Changes at the interface of a 77-residue minibinder for a DUF4327 family protein

The surface covered here belongs to a DUF4327 family protein from Oscillatoriophycideae. It is a mostly helical patch with an aromatic, greasy middle (Tyr31, Trp34, Ala39, Trp40, Trp42, Cys43), an acidic stretch (Glu46, Glu50), and a loop running through Phe54, Leu55, Leu56 and Arg57. Arg29 adds a positive charge at the edge.

Target sequence: MKSTQYSLTVIQAQVYQLVHEGIVSREQRIYTLWKHMSAWEWCRIEQELEKSNFLLRDCIGDLIGWEG

The starting binder meets this patch with its second and third helices and the loop after them. On helix 2, Met29, His30, Lys33, Phe34, Met37 and Met41 lie against the tryptophan side. On helix 3, Met58, Thr62, Arg65, Phe66, Arg68 and Glu69 reach the middle, the acids and the loop. Ala70, Asp71 and Phe72 follow, near Tyr31.

Starting binder: MDAKKMVRDALKEIAKKYGSKKADKIARMHEKKFLAMVSEMEKKGMMSEAIAKKIVSMARRTALRFIREADFPEEED

Modelled complex:
């Protein structure tokens, strides 16, 4: 059995919440999330983003969708 | 064992290897965040050599990815 606490779906939900709260916006780059996370959290998230072929210079909207 | 020095040295080597203003900026960003992490763990008595090496490995991985993938538009100013 494994523990996959940081799945892409979980990450998308967390980032969506940051956007909803106005802390970041869909037009900002994914790497701006760095400022709002601990080093531990970022490293976990970054691994999942790499698996899903997101680049750090992609927009947050690419990660969570451009519904707004 | 000096975990802060290990982190500083690893990030300095990355900045030196790539030799760019972008790499220097990324190394400084990562140093600030990872030194804060080391400080927290030292205060809590949770630091060990194995953990320090893991933190250094994490710092290297994220810094290298930033070098490849971040564009930093503020350099246009």

All structures and all binding outcomes below come from computation; nothing here has been measured at the bench. "The parent" is the best design so far, and each variant is compared with it.

1. The binder is altered by F66I/E69F/P73I. Its predicted grip on the target is thereby greatly loosened. In the parent, Phe66 sits among Tyr31, Trp34, Trp42 and Leu56, while Glu69 lies on Leu55 and Leu56 and hydrogen-bonds to the loop. Pro73 only grazes Tyr31. The variant has no reliable modelled pose, so its new contacts can't be read. One plausible factor is that Phe69 cannot replace the polar side chain's hydrogen bond to the Leu56 backbone. The starting design stays the parent.

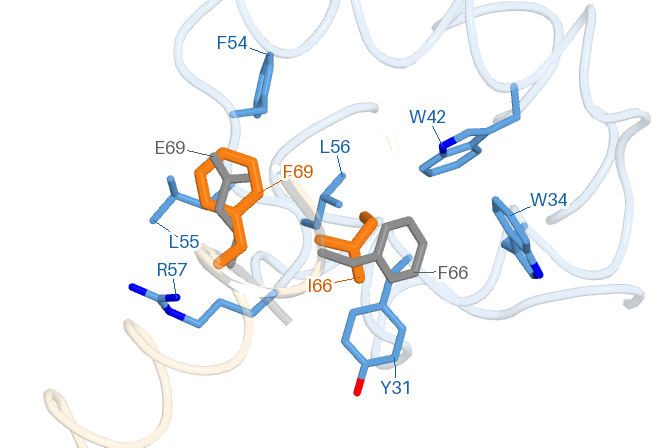
Close-up of E69F and F66I laid onto the earlier design's pose, old side chains gray, new ones orange, and target residues including Trp34, Trp42 and Leu56 blue. Only one of the repeated predictions is pictured each time, with dashes for its possible hydrogen bonds; the text follows the consensus of the predictions, so the two can differ.

2. It seems that the T62S/E69Q variant binds the target more strongly than the parent, as far as the model can tell. Thr62 packs against Trp42 and Glu46; Ser62 hydrogen-bonds to both instead. Gln69 keeps the contacts with Leu55 and Leu56, the side-chain bond to the Leu56 backbone and a backbone pairing with Arg57. Some hydrogen bonds disappear elsewhere, including two from Arg65, so the contacts explain the gain only in part. The new polar contacts of Ser62 may help, but the two mutations aren't separated. Both are carried forward in the new parent.

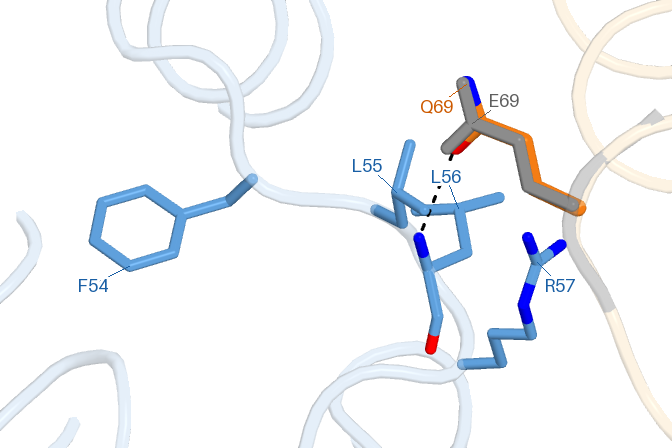
Close-up of E69Q with target residues Phe54, Leu55, Leu56 and Arg57.

3. For M37V/A70F, predicted binding to the target is much lower. Val37 still touches Ala39 and Trp40, as Met37 does, though with a smaller side chain. Ala70 rests on Tyr31 in the parent, whereas Phe70 finds no steady partner on the target. Arg65 also loses its salt bridge with Glu50, and two backbone hydrogen bonds to Arg57 go. The bulk of Phe70 may not suit this spot, but the pair can't be untangled. The T62S/E69Q design remains the parent.

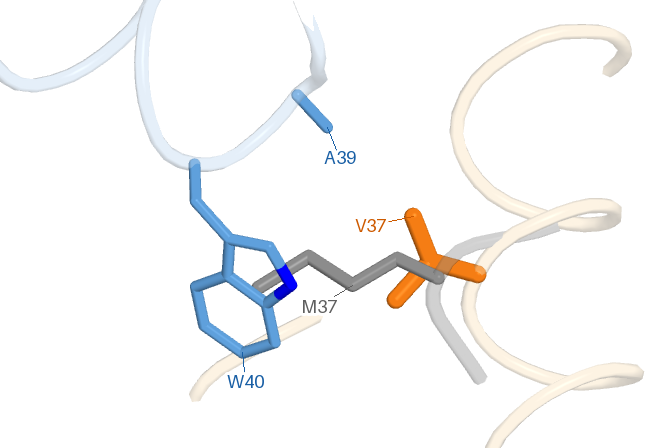
Close-up of M37V with target residues Ala39 and Trp40.

4. The binder is altered by M29Q/R65Y. Its modelled grip on the target is thereby much loosened. Met29 lies on Trp34, and Gln29 hardly reaches it. Arg65 forms salt bridges with Glu46 and Glu50 in the parent; Tyr65 still packs against both acids and Leu56, but carries no positive charge to pair with them. That lost charge pairing is a likely contributor, alongside the weaker contact at position 29. Neither mutation is kept.

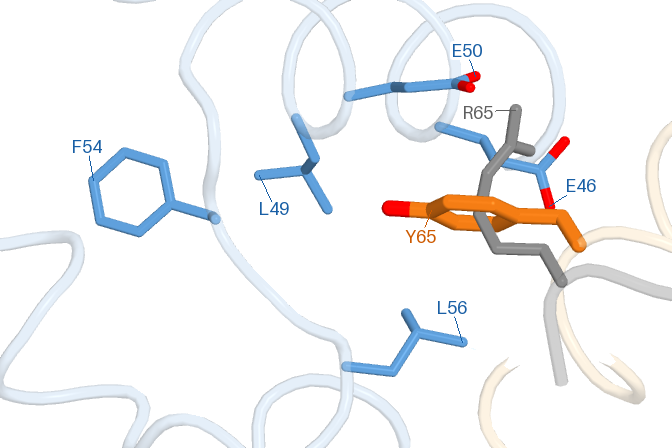
Close-up of R65Y with target residues including Glu46, Glu50 and Leu56.

5. It seems that the M37W/F66V/F72A variant binds the target far less strongly than the parent, by prediction. Met37 covers Ala39 and Trp40, Phe66 fills the space between Tyr31, Trp34, Trp42 and Leu56, and Phe72 rests on Tyr31. The model gives no trustworthy placement for the variant, so what replaces these contacts is unknown. Val66 and Ala72 are both smaller and lack an aromatic ring, which probably leaves the aromatic patch less well covered. The effect of Trp37 is hidden in this combination. The parent is unchanged.

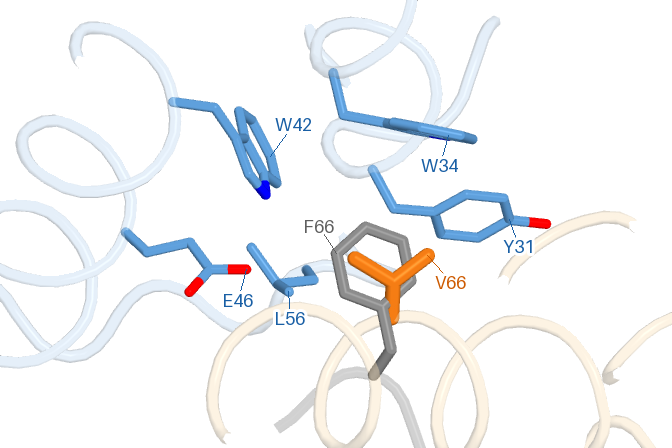
Close-up of F66V with target residues including Tyr31, Trp34, Trp42 and Leu56.

6. For K5R/Q69E/D71G, predicted binding to the target is lower. Position 5, on helix 1, has no steady target contact before or after. Glu69 reproduces the contacts of Gln69. The visible change is at position 71, where Asp71 forms a salt bridge with Arg29, hydrogen-bonds to Tyr31 and packs on Arg57, while Gly71 merely brushes Tyr31 and Arg57. Glycine has no side chain to offer Arg29 a charge, which may account for the drop. The parent stays as it was.

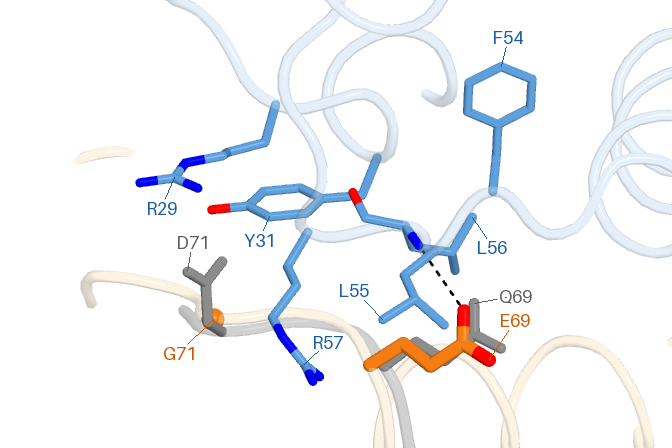
Close-up of Q69E and D71G with target residues including Arg29, Tyr31, Leu56 and Arg57.

7. The binder is altered by K33E/D71N. Its grip on the target is thereby predicted to loosen greatly. Lys33 lies along Trp34 and Ala39, and its side chain hydrogen-bonds to the backbone of Trp34 and Met37. Asp71 holds Arg29 through opposite charges. The variant's pose is too uncertain to show what Glu33 and Asn71 do. Since Asn is neutral, the salt bridge with Arg29 can't form, and Glu33 reverses the charge at its own position. These mutations are dropped.

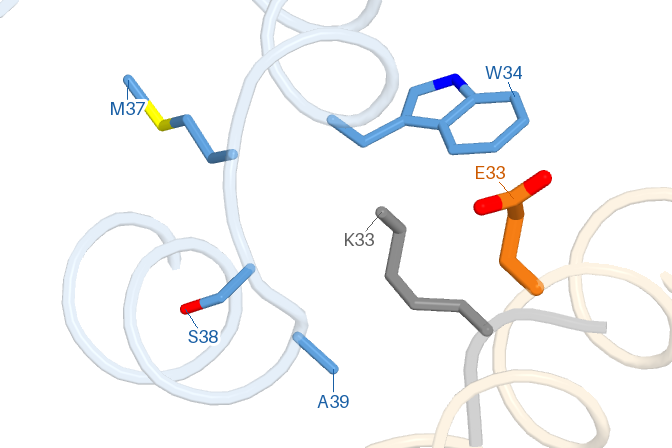
Close-up of K33E with target residues Trp34, Met37, Ser38 and Ala39.

8. It seems that the M29F/K33V/R65F variant binds the target much less strongly than the parent in the model. Met29 and Lys33 both cover Trp34 in the parent, with Lys33 also bonding to the target backbone, and Arg65 pairs with Glu46 and Glu50. No dependable pose emerges for the variant. Val33 and Phe65 are uncharged and nonpolar, so they can't restore the polar links of Lys33 and Arg65, a likely part of the loss. The parent is again retained.

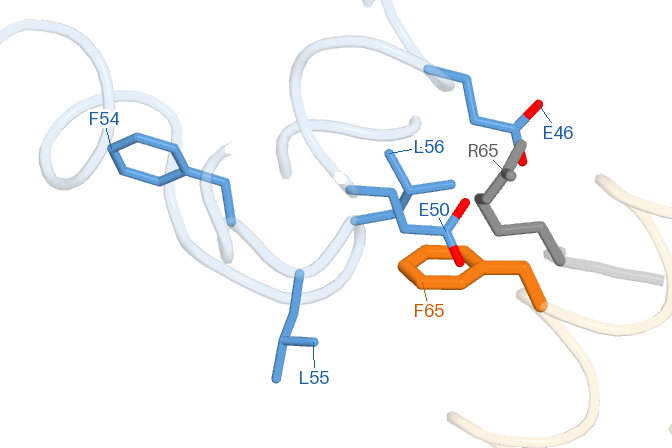
Close-up of R65F with target residues including Glu46, Glu50 and Leu56.

9. For F34Y/F66H, predicted binding to the target is far lower. Phe34 packs on Ala39 and Cys43, and Phe66 occupies the aromatic pocket around Trp34 and Trp42. The predicted complex is too unsure for the new contacts to be described. His66 keeps a ring but is smaller and more polar than Phe, and Tyr34 adds a hydroxyl beside nonpolar neighbors. Either could cost binding, and the pair doesn't say which. The parent doesn't change.

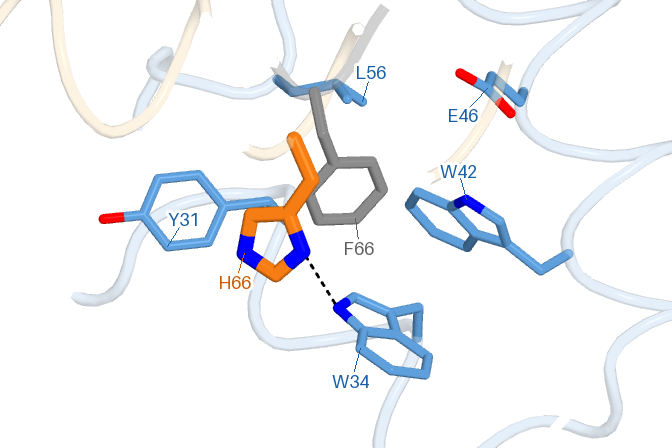
Close-up of F66H with target residues including Tyr31, Trp34, Trp42 and Leu56.

10. The binder is altered by A50S/Q69E/D71G. Its predicted grip on the target is thereby loosened. Position 50 makes no steady contact with either residue, and Glu69 again keeps the interactions of Gln69. Gly71 retains a backbone hydrogen bond to Tyr31 but loses the salt bridge with Arg29 and the packing on Arg57. As with the earlier Q69E/D71G combination, the missing acid at 71 is the clearer suspect, though Q69E is present both times. The T62S/E69Q design carries on as the parent.

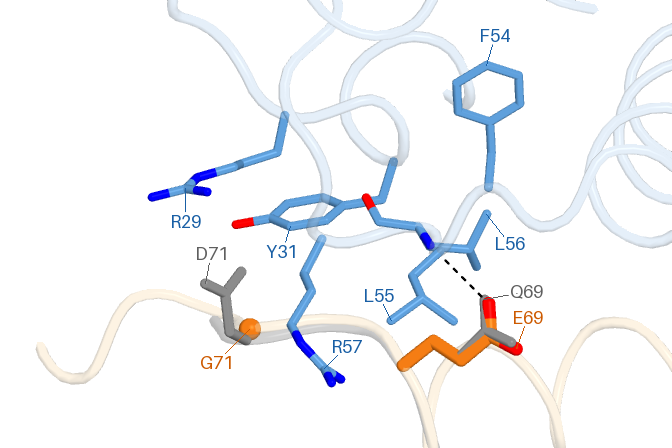
Close-up of Q69E and D71G in the A50S background, with target residues including Arg29, Tyr31, Leu56 and Arg57.

11. It seems that the F66K/R68K/Q69F variant binds the target far less strongly than the parent, according to the model. Phe66 sits in the aromatic pocket, Arg68 gives a backbone hydrogen bond to Arg57, and Gln69 serves the Leu55 to Arg57 loop. The variant can't be placed with confidence. Lys66 puts a charge where the surroundings are largely aromatic, and Phe69 gives up a polar side chain; both are reasonable suspects. None of the three is adopted.

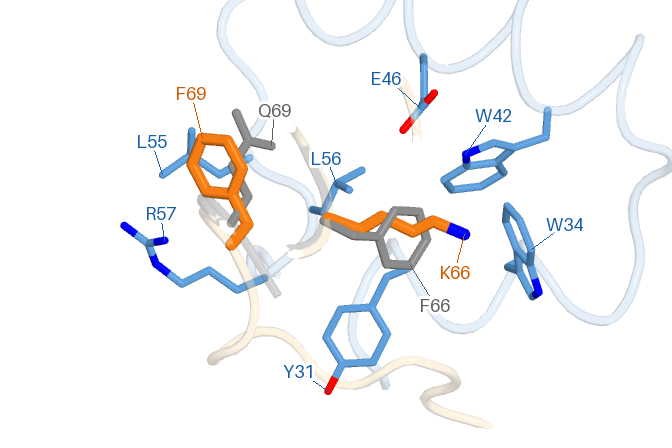
Close-up of Q69F and F66K laid onto the earlier design's pose, with target residues including Trp34, Trp42, Leu56 and Arg57.

12. For M37W/F66W/F72L, predicted binding to the target is higher. Trp37 stays on Ala39 and Trp40. Trp66 keeps all four of Phe66's neighbors, Tyr31, Trp34, Trp42 and Leu56, and adds a hydrogen bond to Glu46. Leu72 still rests on Tyr31. Met58 loses its contact with Trp40, and Ser62 its bond to Trp42. The larger aromatic ring at 66, with its added polar contact, may drive the gain, but the three changes arrive together. All three join T62S/E69Q in the new parent.

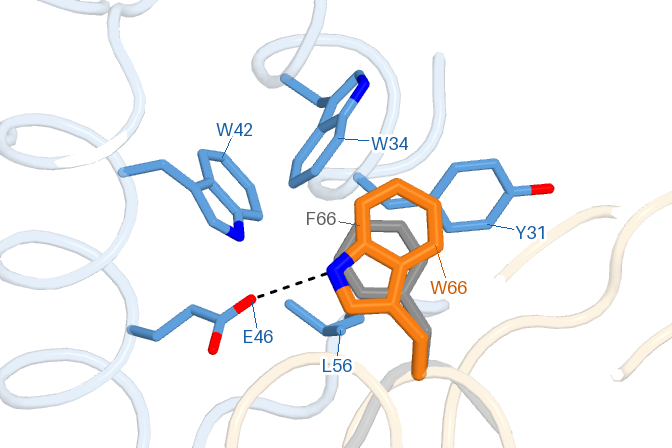
Close-up of F66W with target residues including Trp34, Trp42, Glu46 and Leu56.

13. The binder is altered by K33R/A70M/D71N. Its grip on the target is thereby much loosened, the model predicts. Arg33 keeps every contact of Lys33 and adds a bond to the Ser38 backbone, and Met70 touches Leu56 as well as Tyr31. Asn71, however, only skims Arg57, and the salt bridge with Arg29 is gone. Loss of the negative charge at 71 is the plainest candidate, although Trp66 also drops its contact with Trp42. The parent remains the M37W/F66W/F72L design.

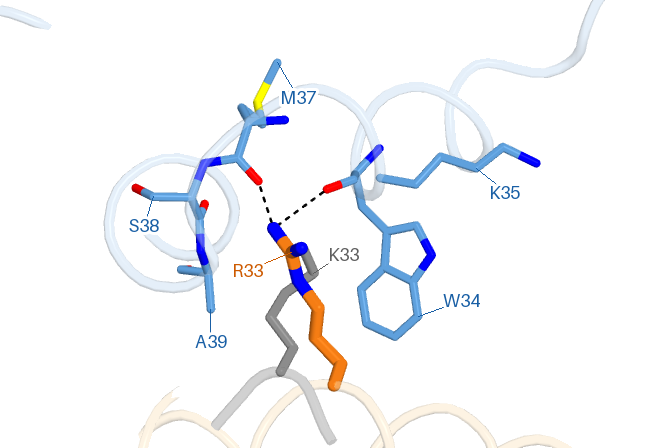
Close-up of K33R with target residues including Trp34, Met37, Ser38 and Ala39.

14. It seems that the A70M/L72I variant binds the target less strongly than the parent, on the computed evidence. Met70 stays on Tyr31 just as Ala70 does, but Ile72 has no steady contact where Leu72 had rested on that tyrosine. Backbone hydrogen bonds from Arg68, Gln69 and Asp71 also vanish. The weaker cover over Tyr31 may matter, though the two mutations aren't isolated. Both are set aside.

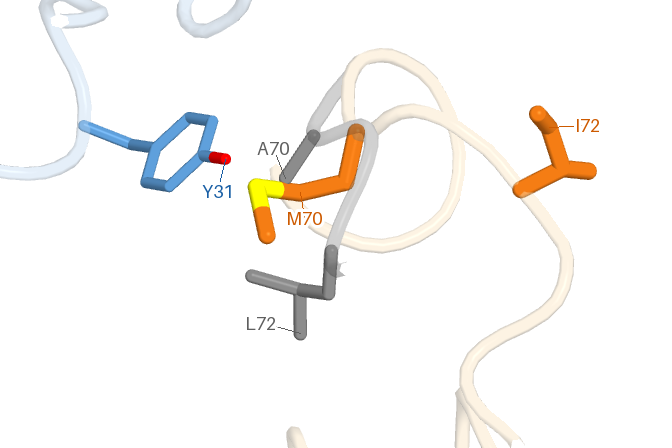
Close-up of A70M and L72I with target residue Tyr31.

15. For K33Y/D71E, predicted binding to the target is much lower. On paper the contacts look good: Tyr33 bonds to the backbone of Trp34, Met37, Ser38 and Ala39 and also packs on Trp42. Glu71 keeps the salt bridge with Arg29 but not the side-chain hydrogen bond to Tyr31, and Trp66 loses Trp42. These modest losses don't really explain so large a drop. The parent holds.

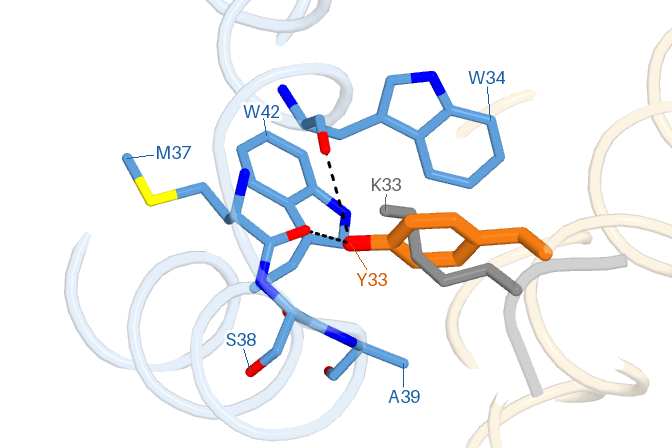
Close-up of K33Y with target residues including Trp34, Met37, Ser38 and Trp42.

16. The binder is altered by W37A/R61Q/A70P. Its modelled grip on the target is thereby loosened. Trp37 covers Ala39 and Trp40, which Ala37 scarcely reaches. Arg61 is only marginally in contact with Gln47, and Gln61 isn't in steady contact at all. Pro70 leaves Tyr31 and just grazes Arg57. Ile55 and Met58 pick up Trp40, but this doesn't make up the difference. The small size of Ala37 is a likely part of the loss. The parent is kept.

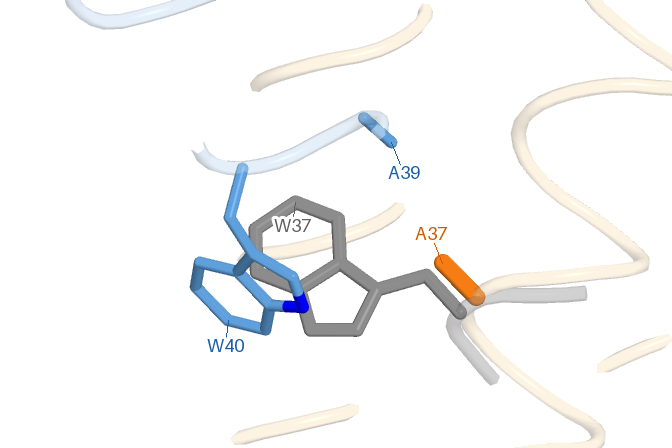
Close-up of W37A with target residues Ala39 and Trp40.

17. It seems that the R61K/A70K variant binds the target far less strongly than the parent, in prediction. Position 61 is marginal with either residue. Ala70 rests on Tyr31, while Lys70 loses it and lies at the fringe of Arg57, which has the same charge. That like-charge proximity may be unfavorable. Arg65 also loses Leu56, and backbone bonds to Arg57 disappear. Neither lysine is carried forward.

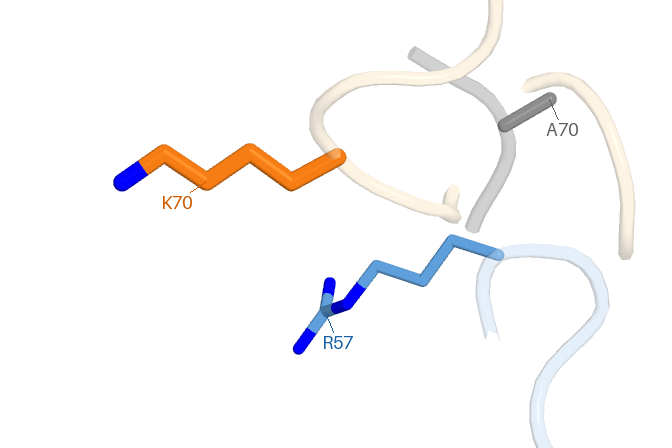
Close-up of A70K, the old binder laid onto the new pose, with target residue Arg57.

18. For R65K/Q69W/P73L, predicted binding to the target is far lower. Lys65 still packs on Glu46 but forms neither of Arg65's salt bridges. Trp69 covers Leu55 and Leu56 yet loses all the hydrogen bonds of Gln69. Position 73 is peripheral before and after. Asp71 also lets go of Arg29. Losing so many polar links probably explains much of the drop, without showing which mutation costs most. The parent stands.

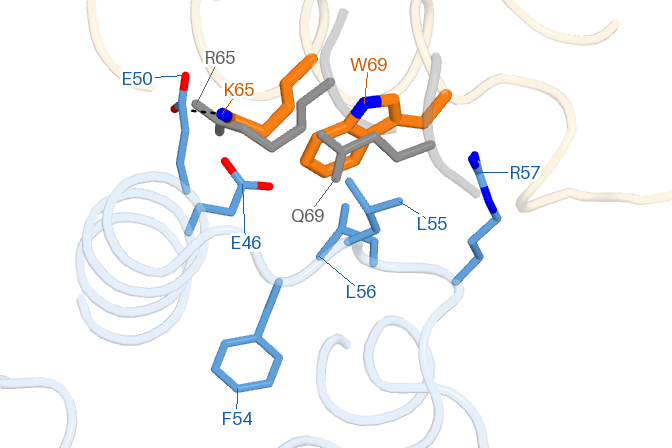
Close-up of Q69W and R65K with target residues including Glu46, Glu50, Leu56 and Arg57.

19. The binder is altered by H30D/M58H/L72M. Its grip on the target is thereby greatly loosened, again by prediction. His30 packs on Trp34, Met58 on Cys43 and Leu72 on Tyr31. The variant yields no pose worth interpreting. Asp30 and His58 both put more polar or charged groups against nonpolar neighbors, which may hurt, but the trio can't be divided. The parent isn't replaced.

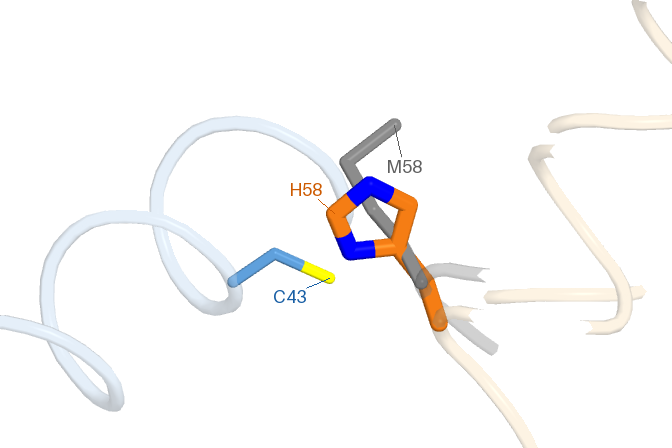
Close-up of M58H with target residue Cys43.

The overall best is therefore the design carrying T62S/E69Q and M37W/F66W/F72L, with predicted binding far stronger than that of the starting binder.

Final binder: MDAKKMVRDALKEIAKKYGSKKADKIARMHEKKFLAWVSEMEKKGMMSEAIAKKIVSMARRSALRWIRQADLPEEED

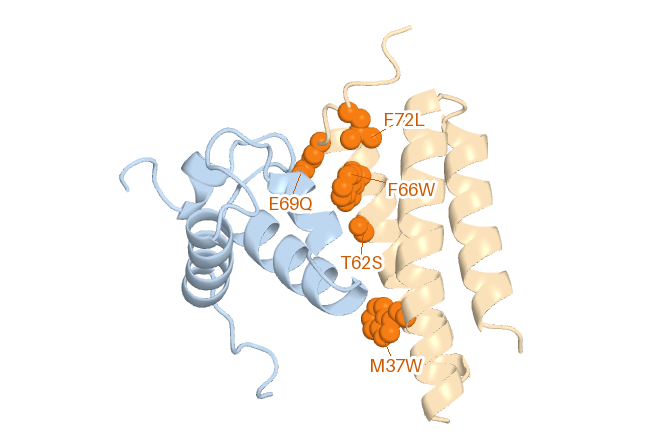
The whole final complex, target pale blue and binder pale orange, with the side chains that differ from the start as orange spheres.

What does this target want from a binder? The predictions favor a large aromatic side chain at 66, among Tyr31, Trp34, Trp42 and Leu56: Trp is in the best design and Phe serves before it, while Ile, Val, His and Lys all appear in much weaker variants. Position 37 seems to want broad cover over Ala39 and Trp40; Trp is in the best design, and Val and Ala fall in weaker ones. Arg65 looks worth keeping for Glu46 and Glu50, since Tyr, Phe and Lys all come with large losses. Asp71 is favored opposite Arg29: Gly and Asn accompany losses, and even Glu does in company with K33Y. At 69, Gln covers Leu55 and Leu56 while bonding to the loop, and Phe or Trp is best avoided. Lys33 is safest left alone, as Glu, Val, Arg and Tyr all sit in much weaker variants, though never by themselves. Near Tyr31, a small Ala70 and a Leu72 are favored over the replacements tried in the final background. Most of these mutations came in groups, so treat each lesson as a lead to test singly.